The starting design was a 78-residue minibinder that laid two helices against the heme-degrading monooxygenase from Listeria.

Target: MKKVFITTGTEHYLRQLMANYTGGNVTLLQNFSQSLLYQESTGEKLFQEGAEYRVLQSSGSIKGFGVVVFEYIHLRDEEIPIFLQMYQRASLHFSETPGLQSTKLTKAMNMNKFLIISFWDSEVFFHDWKKSPLSKEITNIMRKNNTQSGFSHEDIYHYPEFSHDAK

Starting binder: DEEDEEEALEEFYRRAKLYLITLIEMLERAFRRFVRRVREADDPEDVREAARDLEEQVANLFRSFVKAMRVAYEELRQ

Here is the predicted structure of the unmutated complex.
């Protein structure tokens, strides 16, 4: 079973965590407010804290450049089947979506919280996607029950400009 | 009508310009990443890997640009 592990924190702290793990495939990402460690694994968790998500579906391939978007989605039980159906419908078009590298649909291990992780050449392509009818179908179905607090929360991260560490 | 056609052309132009600017910015970032990897390289194999990755990245960026331009053009024709 493939999982994604996500930990946020300061760049300094997360680079120290990365330095302590030599066998893991871990990616450091950053935005204006914080840094994030992203790891995919079939079993081993390399850091003690953070959120754990089960991968339900994955398409495409990560290119190692551009931006990574995290869309956090809380759903009630009755909303899940329709959400999955709309996601499946949208997924048929991922290979023809400009600028899209990879998309992963994931679910928190112990709650009805979904996380869509998508990898893009640039924010421009993600914003174009959000205007599309397929993206809006997903948003519109779930909005009815979460309009006051927002049904989704998205964060956009970039790869760091400096990938070096002090020797 | 004529106003709708002119509005559609203006929207196409704005999108095309945006995609071109985006492509230029992404190419510049790809080159900066390449230079950094060459500076950090320990041996010639590191440089060869960086060059191959740059080639792949540039090809991908142009494919994405062409794909975006096709979508914009198809929407103009409707």
């Amino acid at each position: 079973m493939k999982k994604v592990f996500i930990t946020t924190g300061t760049e300094h702290y997360l680079r120290q965590l990365m330095a302590n793990y030599t066998g893991g495939n871990v990616t450091l990402l950053q935005n204006f407010s914080q840094s994030l460690l992203y790891q995919e694994s079939t079993g081993e968790k390399l850091f003690q804290e953070g959120a754990e998500y089960r991968v339900l579906q994955s398409s495409g391939s990560i290119k190692g450049f551009g931006v990574v978007v995290f869309e956090y989605i809380h759903l009630r039980d009755e909303e899940i089947p329709i959400f999955l159906q709309m996601y499946q419908r949208a997924s048929l078009h991922f290979s023809e979506t400009p600028g899209l590298q990879s998309t992963k649909l994931t679910k928190a291990m112990n709650m009805n919280k979904f996380l869509i992780i998508s990898f893009w050449d640039s924010e421009v392509f993600f914003h174009d996607w959000k205007k599309s009818p397929l993206s809006k179908e997903i948003t519109n179905i779930m909005r009815k029950n979460n309009t006051q607090s927002g049904f989704s929360h998205e964060d956009i991260y970039h790869y760091p400009e400096f990938s070096h560490d002090a020797k | 009508d004529e106003e709708d056609e002119e509005e559609a052309l203006e929207e196409f132009y704005r999108r095309a310009k945006l995609y071109l600017i985006t492509l230029i910015e992404m190419l510049e970032r790809a080159f900066r990443r390449f230079v950094r990897r060459v500076r950090e390289a320990d041996d010639p194999e590191d440089v060869r890997e960086a060059a191959r990755d740059l080639e792949e990245q540039v090809a991908n960026l142009f494919r994405s640009f062409v794909k975006a331009m096709r979508v914009a053009y198809e929407e103009l024709r409707q």

The binder's first helix rested on the target's V124, F125 and D128, while its second ran across target loops bearing F65, D121 and P98. All structures and changes in binding described here were predicted, not measured.

The first design combined L18F, R36K and K67A. L18 had rested on target V124, while R36 and K67 hydrogen-bonded to the target backbone at E161 and S95, respectively. The predicted effect was strongly negative. No reliable pose emerged, so the responsible swap could not be identified.

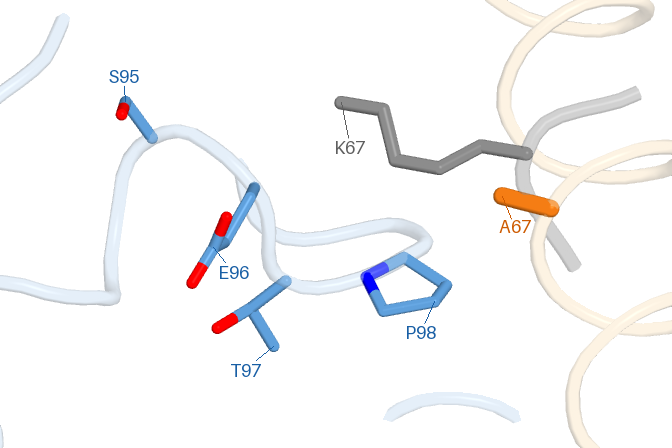
K67A beside target S95, E96 and P98, with the old side chain gray, the new one orange and target residues blue. The close-ups each come from a single predicted structure, whose polar contacts are dashed; a bond that most other predictions lack is treated as absent in the text.

A30F and S64T changed an alanine with no steady contact and a serine hydrogen-bonded to target D121. This design scored above the start and became the incumbent. F30 reached the target's F65 and F162, while T64 kept the hydrogen bond and also leaned on target F125. Both swaps added nonpolar surface beside aromatic rings, a plausible shared source of the gain.

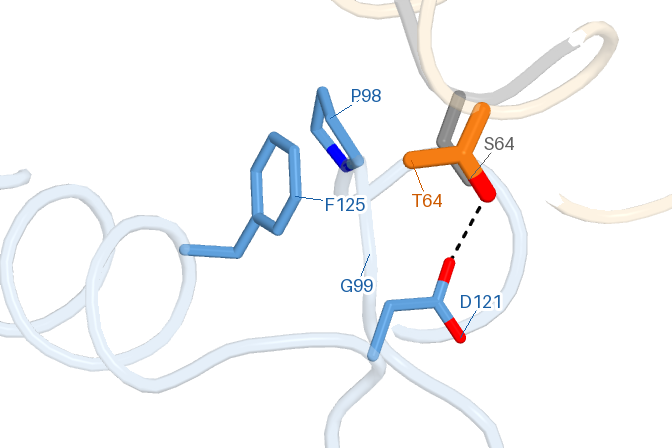
S64T near target D121 and F125.

Next came M26L, R29G and N60H. In the incumbent, M26 lay against target F65, D121 and F162; R29 touched target E161 and F162 and hydrogen-bonded to the S163 backbone; N60 only grazed target K63. Predicted affinity was higher, and all three were carried forward. L26 preserved the methionine's contacts and G29 gave up most of the arginine's, but H60 met target K63 and F65 and hydrogen-bonded to D121. A ring able both to pack and to donate a hydrogen bond may explain the gain, though it was not tested alone.

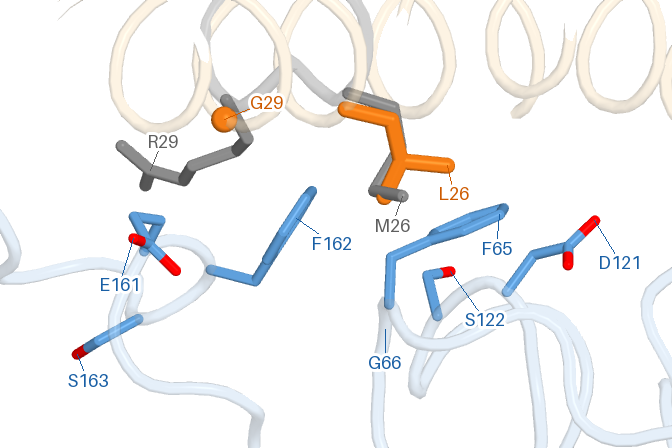
M26L and R29G near target F65, D121, E161 and F162.

Y19W, L26I and R36Y replaced a tyrosine hydrogen-bonded to target D128, the newly placed leucine, and an arginine now salt-bridged to target E161. The modelled interaction got weaker. The pose shifted, W19 lost the hydrogen bond and its contact with target V124, and Y36 lay against target F162 and H164. Giving up two polar links to acidic residues may have outweighed the new packing.

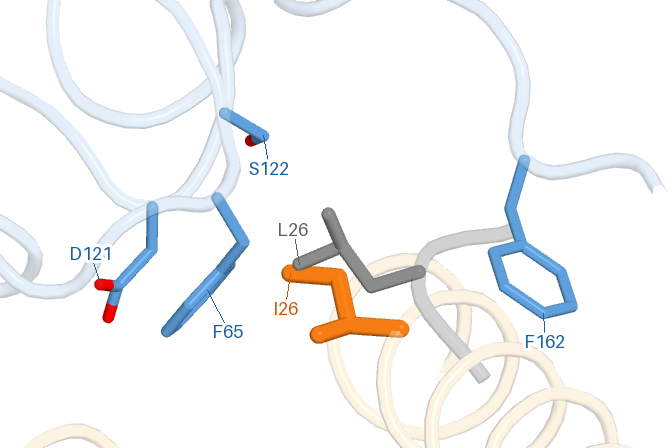
L26I near target F65, D121 and F162.

L18F was then paired with K67M, altering the leucine on target V124 and the lysine that bonded to the target's S95 backbone and lay along E96 and P98. The pair was computed to be unfavorable. M67 kept the packing without the hydrogen bond, and F18 found no steady partner. Either loss could have mattered.

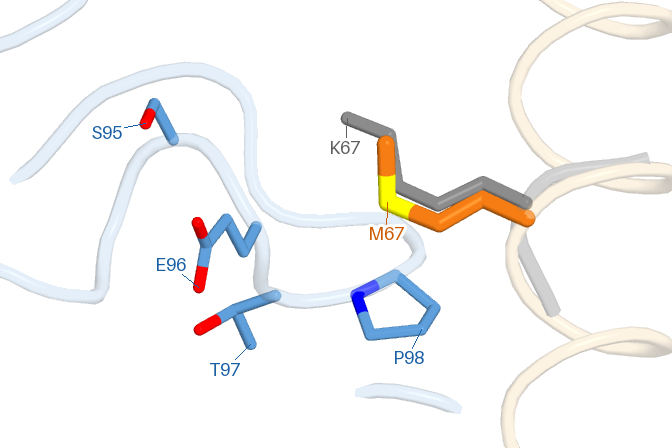
K67M beside target S95, E96 and P98.

Q57R and L61N changed a glutamine resting on target F65 and a leucine that by now had no steady contact. The predicted effect was positive, making this the new incumbent. Both R57 and N61 lay against that phenylalanine, and the binder's Y19 and T22 gained packing on target D128 and F125, respectively, although L26 loosened. Arginine and amide groups can sit flat against aromatic rings, which may be why the pair suited this loop.

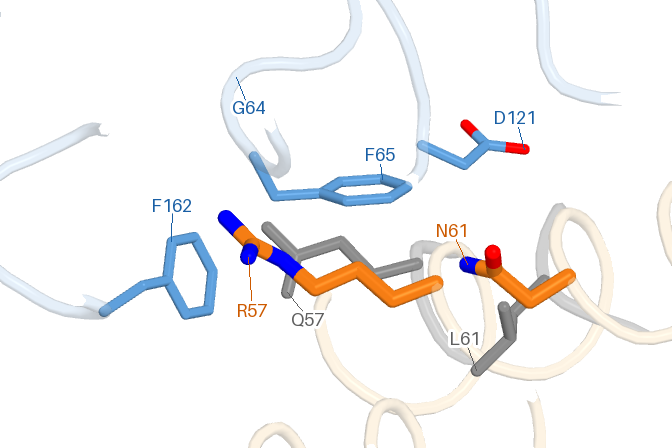
Q57R and L61N near target G64 and F65.

In R36H with R57S, the first arginine had only brushed target E161 and D165, while the second covered target F65. The design scored below the incumbent. H36 made no steady contact and S57 scarcely reached the ring, suggesting that serine was too short for this spot.

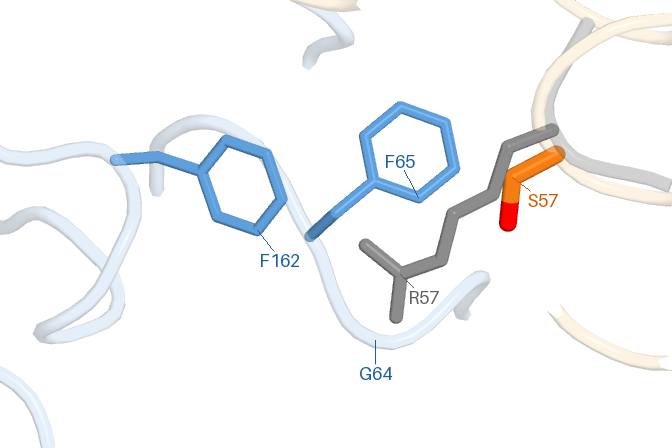
R57S near target G64, F65 and F162.

R57M and N61F made two of the residues on target F65 hydrophobic. Predicted affinity was much lower. Both replacements still touched the ring, while the binder's T22 lost target F125. The contacts do not readily explain so large a drop.

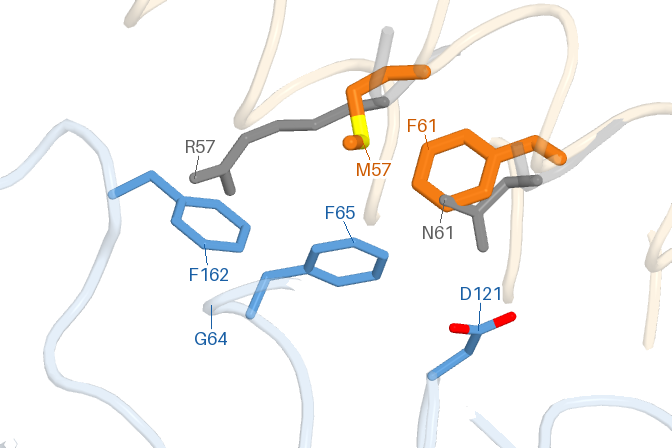
R57M and N61F near target F65, D121 and F162.

Another design carried E49K, R57F and H60R. E49 had no steady partner, R57 sat on target F65, and H60 bridged target K63, F65 and D121. The combination was computed to be very unfavorable, and no dependable pose was found. Disturbing two neighbors of the target's F65 at once is a possible cause.

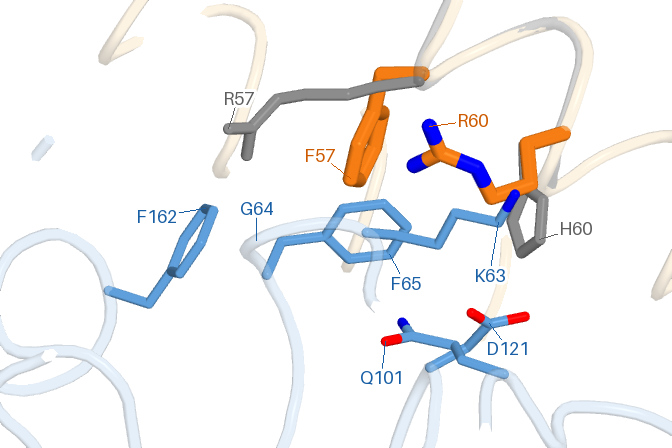
H60R and R57F laid onto the earlier design's pose, near target K63, F65 and D121.

T22A and F30L shortened the threonine on target V124 and F125 and trimmed the phenylalanine on target F65. The modelled interaction got much weaker. A22 only skimmed target S122 and V124, whereas L30 still touched target F65 and also reached F162. The lost packing at position 22 is the more visible explanation, though the ring at 30 may also have counted.

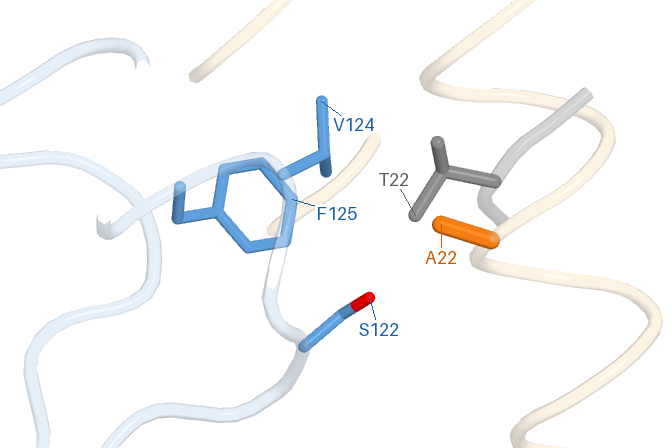
T22A near target S122, V124 and F125.

L18F was also tried with T64L, changing the leucine on target V124 and the threonine that linked target D121 and F125. This scored far below the incumbent, without a credible pose. Leucine lacks the hydroxyl that both serine and threonine offered the aspartate, and its bulk may have crowded the site, but L18F could share the blame.

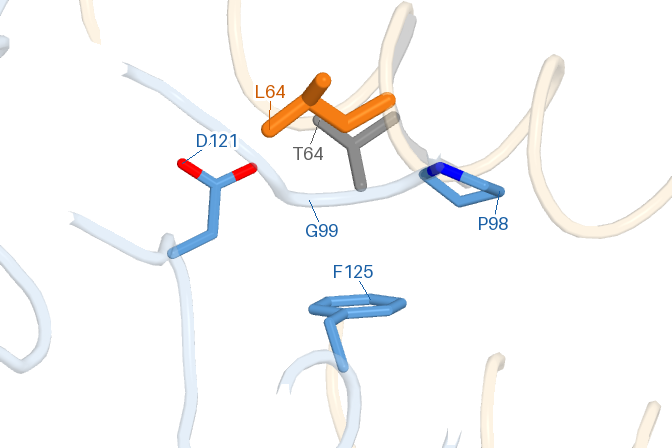
T64L laid onto the earlier design's pose, near target D121 and F125.

R14E and L26I changed an arginine close to the like-charged target K131 and a leucine now just grazing target D121 and S122. Predicted affinity was essentially unchanged, and the incumbent stayed. E14 formed no steady salt bridge and I26 remained as loosely engaged as the leucine, so both positions appeared peripheral in this pose.

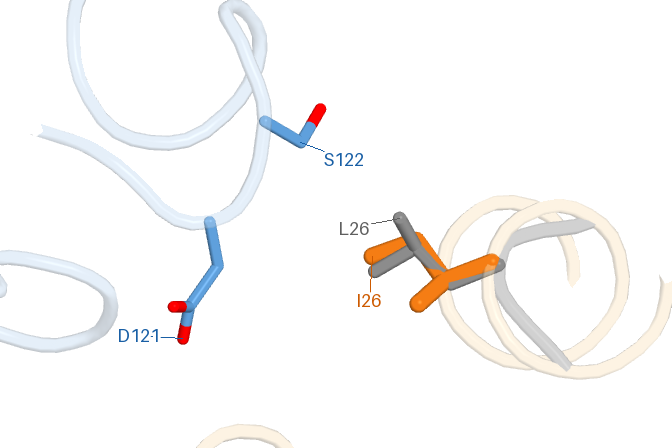
L26I near target D121 and S122.

G29Q, K67M and V71N altered a glycine with no steady contact, the lysine bonded to the target's S95 backbone, and a valine on target P98. The predicted effect was neutral, and none was kept. Q29 brushed target F65, M67 retained its packing on target E96 and P98, and N71 only grazed those two. The lysine's hydrogen bond therefore seemed dispensable, which points toward L18F as the liability in the earlier pairing with K67M, although the background differed.

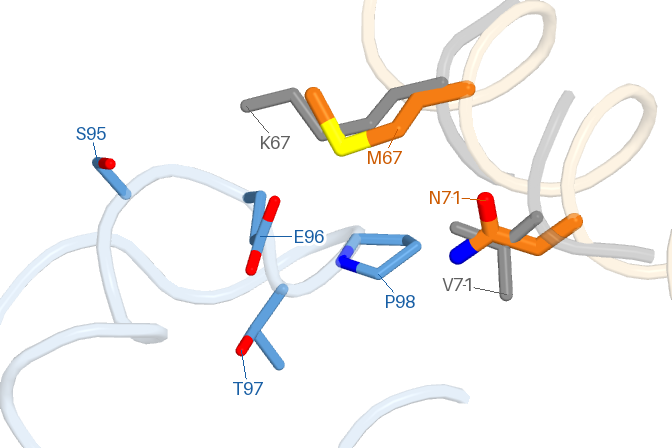
K67M and V71N beside target S95, E96 and P98.

R36N, K67T and A68L replaced the arginine loosely near target E161 and D165, the lysine along target E96 and P98, and the alanine against that proline. Predicted affinity was far lower, and the binder could not be placed reliably. Threonine may have been too short at 67, or leucine too large at 68.

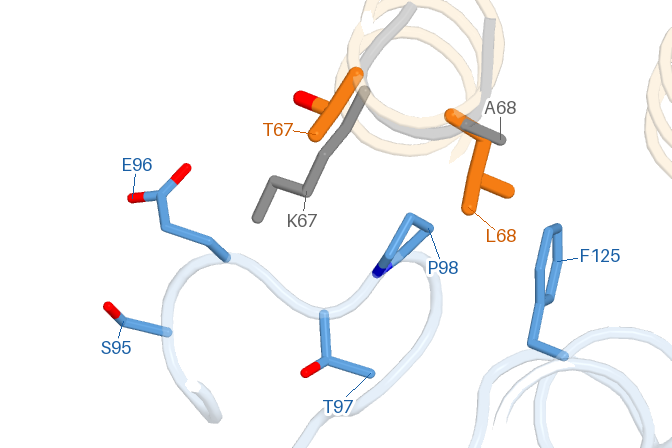
K67T and A68L laid onto the earlier design's pose, near target E96, P98 and F125.

H60Y, K67I and V71S changed the histidine bonded to target D121 and two residues lying on target P98. The set was computed to be strongly unfavorable and gave no trustworthy pose. It may have disturbed the histidine's fit and the packing on the proline together.

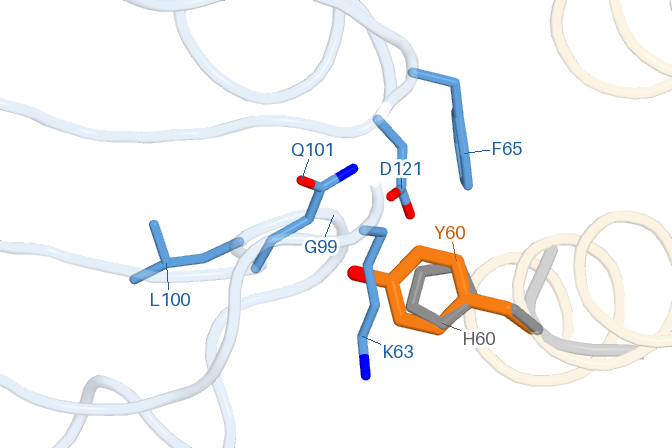
H60Y laid onto the earlier design's pose, near target K63, F65 and D121.

F30H and A68M replaced the ring on target F65 and the alanine on target P98. The design scored well below the incumbent. H30 touched target F65 and F162, and M68 reached target P98 and F125, but the binder's K67 lost its backbone hydrogen bond and V71 left the proline. The longer side chain at 68 may have propped the helix away, though the more polar ring at 30 could have contributed.

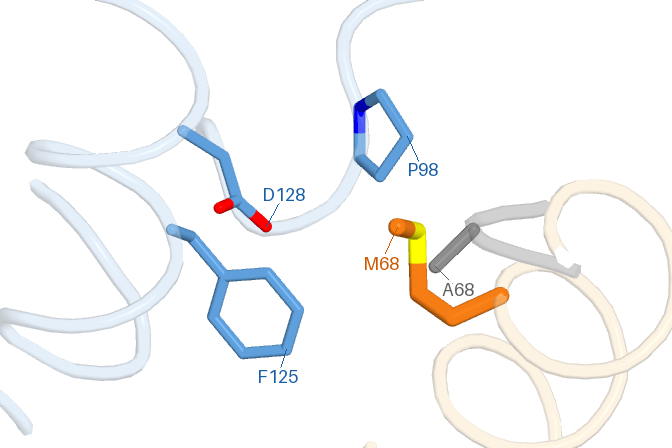
A68M near target P98, F125 and D128.

The best design overall was the incumbent completed by Q57R and L61N, which also carried M26L, R29G, A30F, N60H and S64T. It scored far above the start, with a confidently predicted interface.

Final binder: DEEDEEEALEEFYRRAKLYLITLIELLEGFFRRFVRRVREADDPEDVREAARDLEERVAHNFRTFVKAMRVAYEELRQ

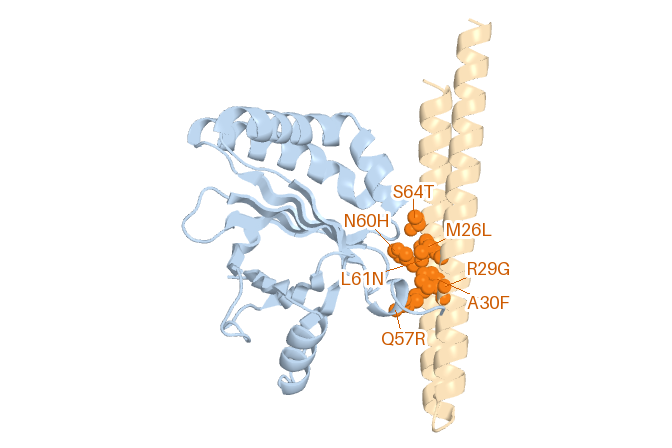
The final complex, with the target pale blue, the binder pale orange and side chains that differ from the start as orange spheres.

The predictions favor a binder that surrounds the target's F65 with a phenylalanine at 30 and polar, flat-ended side chains at 57 and 61, here arginine and asparagine. The target's D121 is best served by hydrogen-bond donors, histidine at 60 and a small hydroxyl-bearing residue at 64. Binder L18, Y19 and T22 cover the target's V124 and F125, with the tyrosine also bonding to D128. Along the target's P98, the preference is for a long, unbranched lysine or methionine at 67 and an alanine at 68, while binder positions 14, 26, 29 and 71 tolerated some change.

Since swaps always came in groups, the cautions are inferences. The predictions argue against phenylalanine at 18, added bulk at 68, a leucine at 64, short or branched residues at 67, trimming T22, and making 57 and 61 both hydrophobic.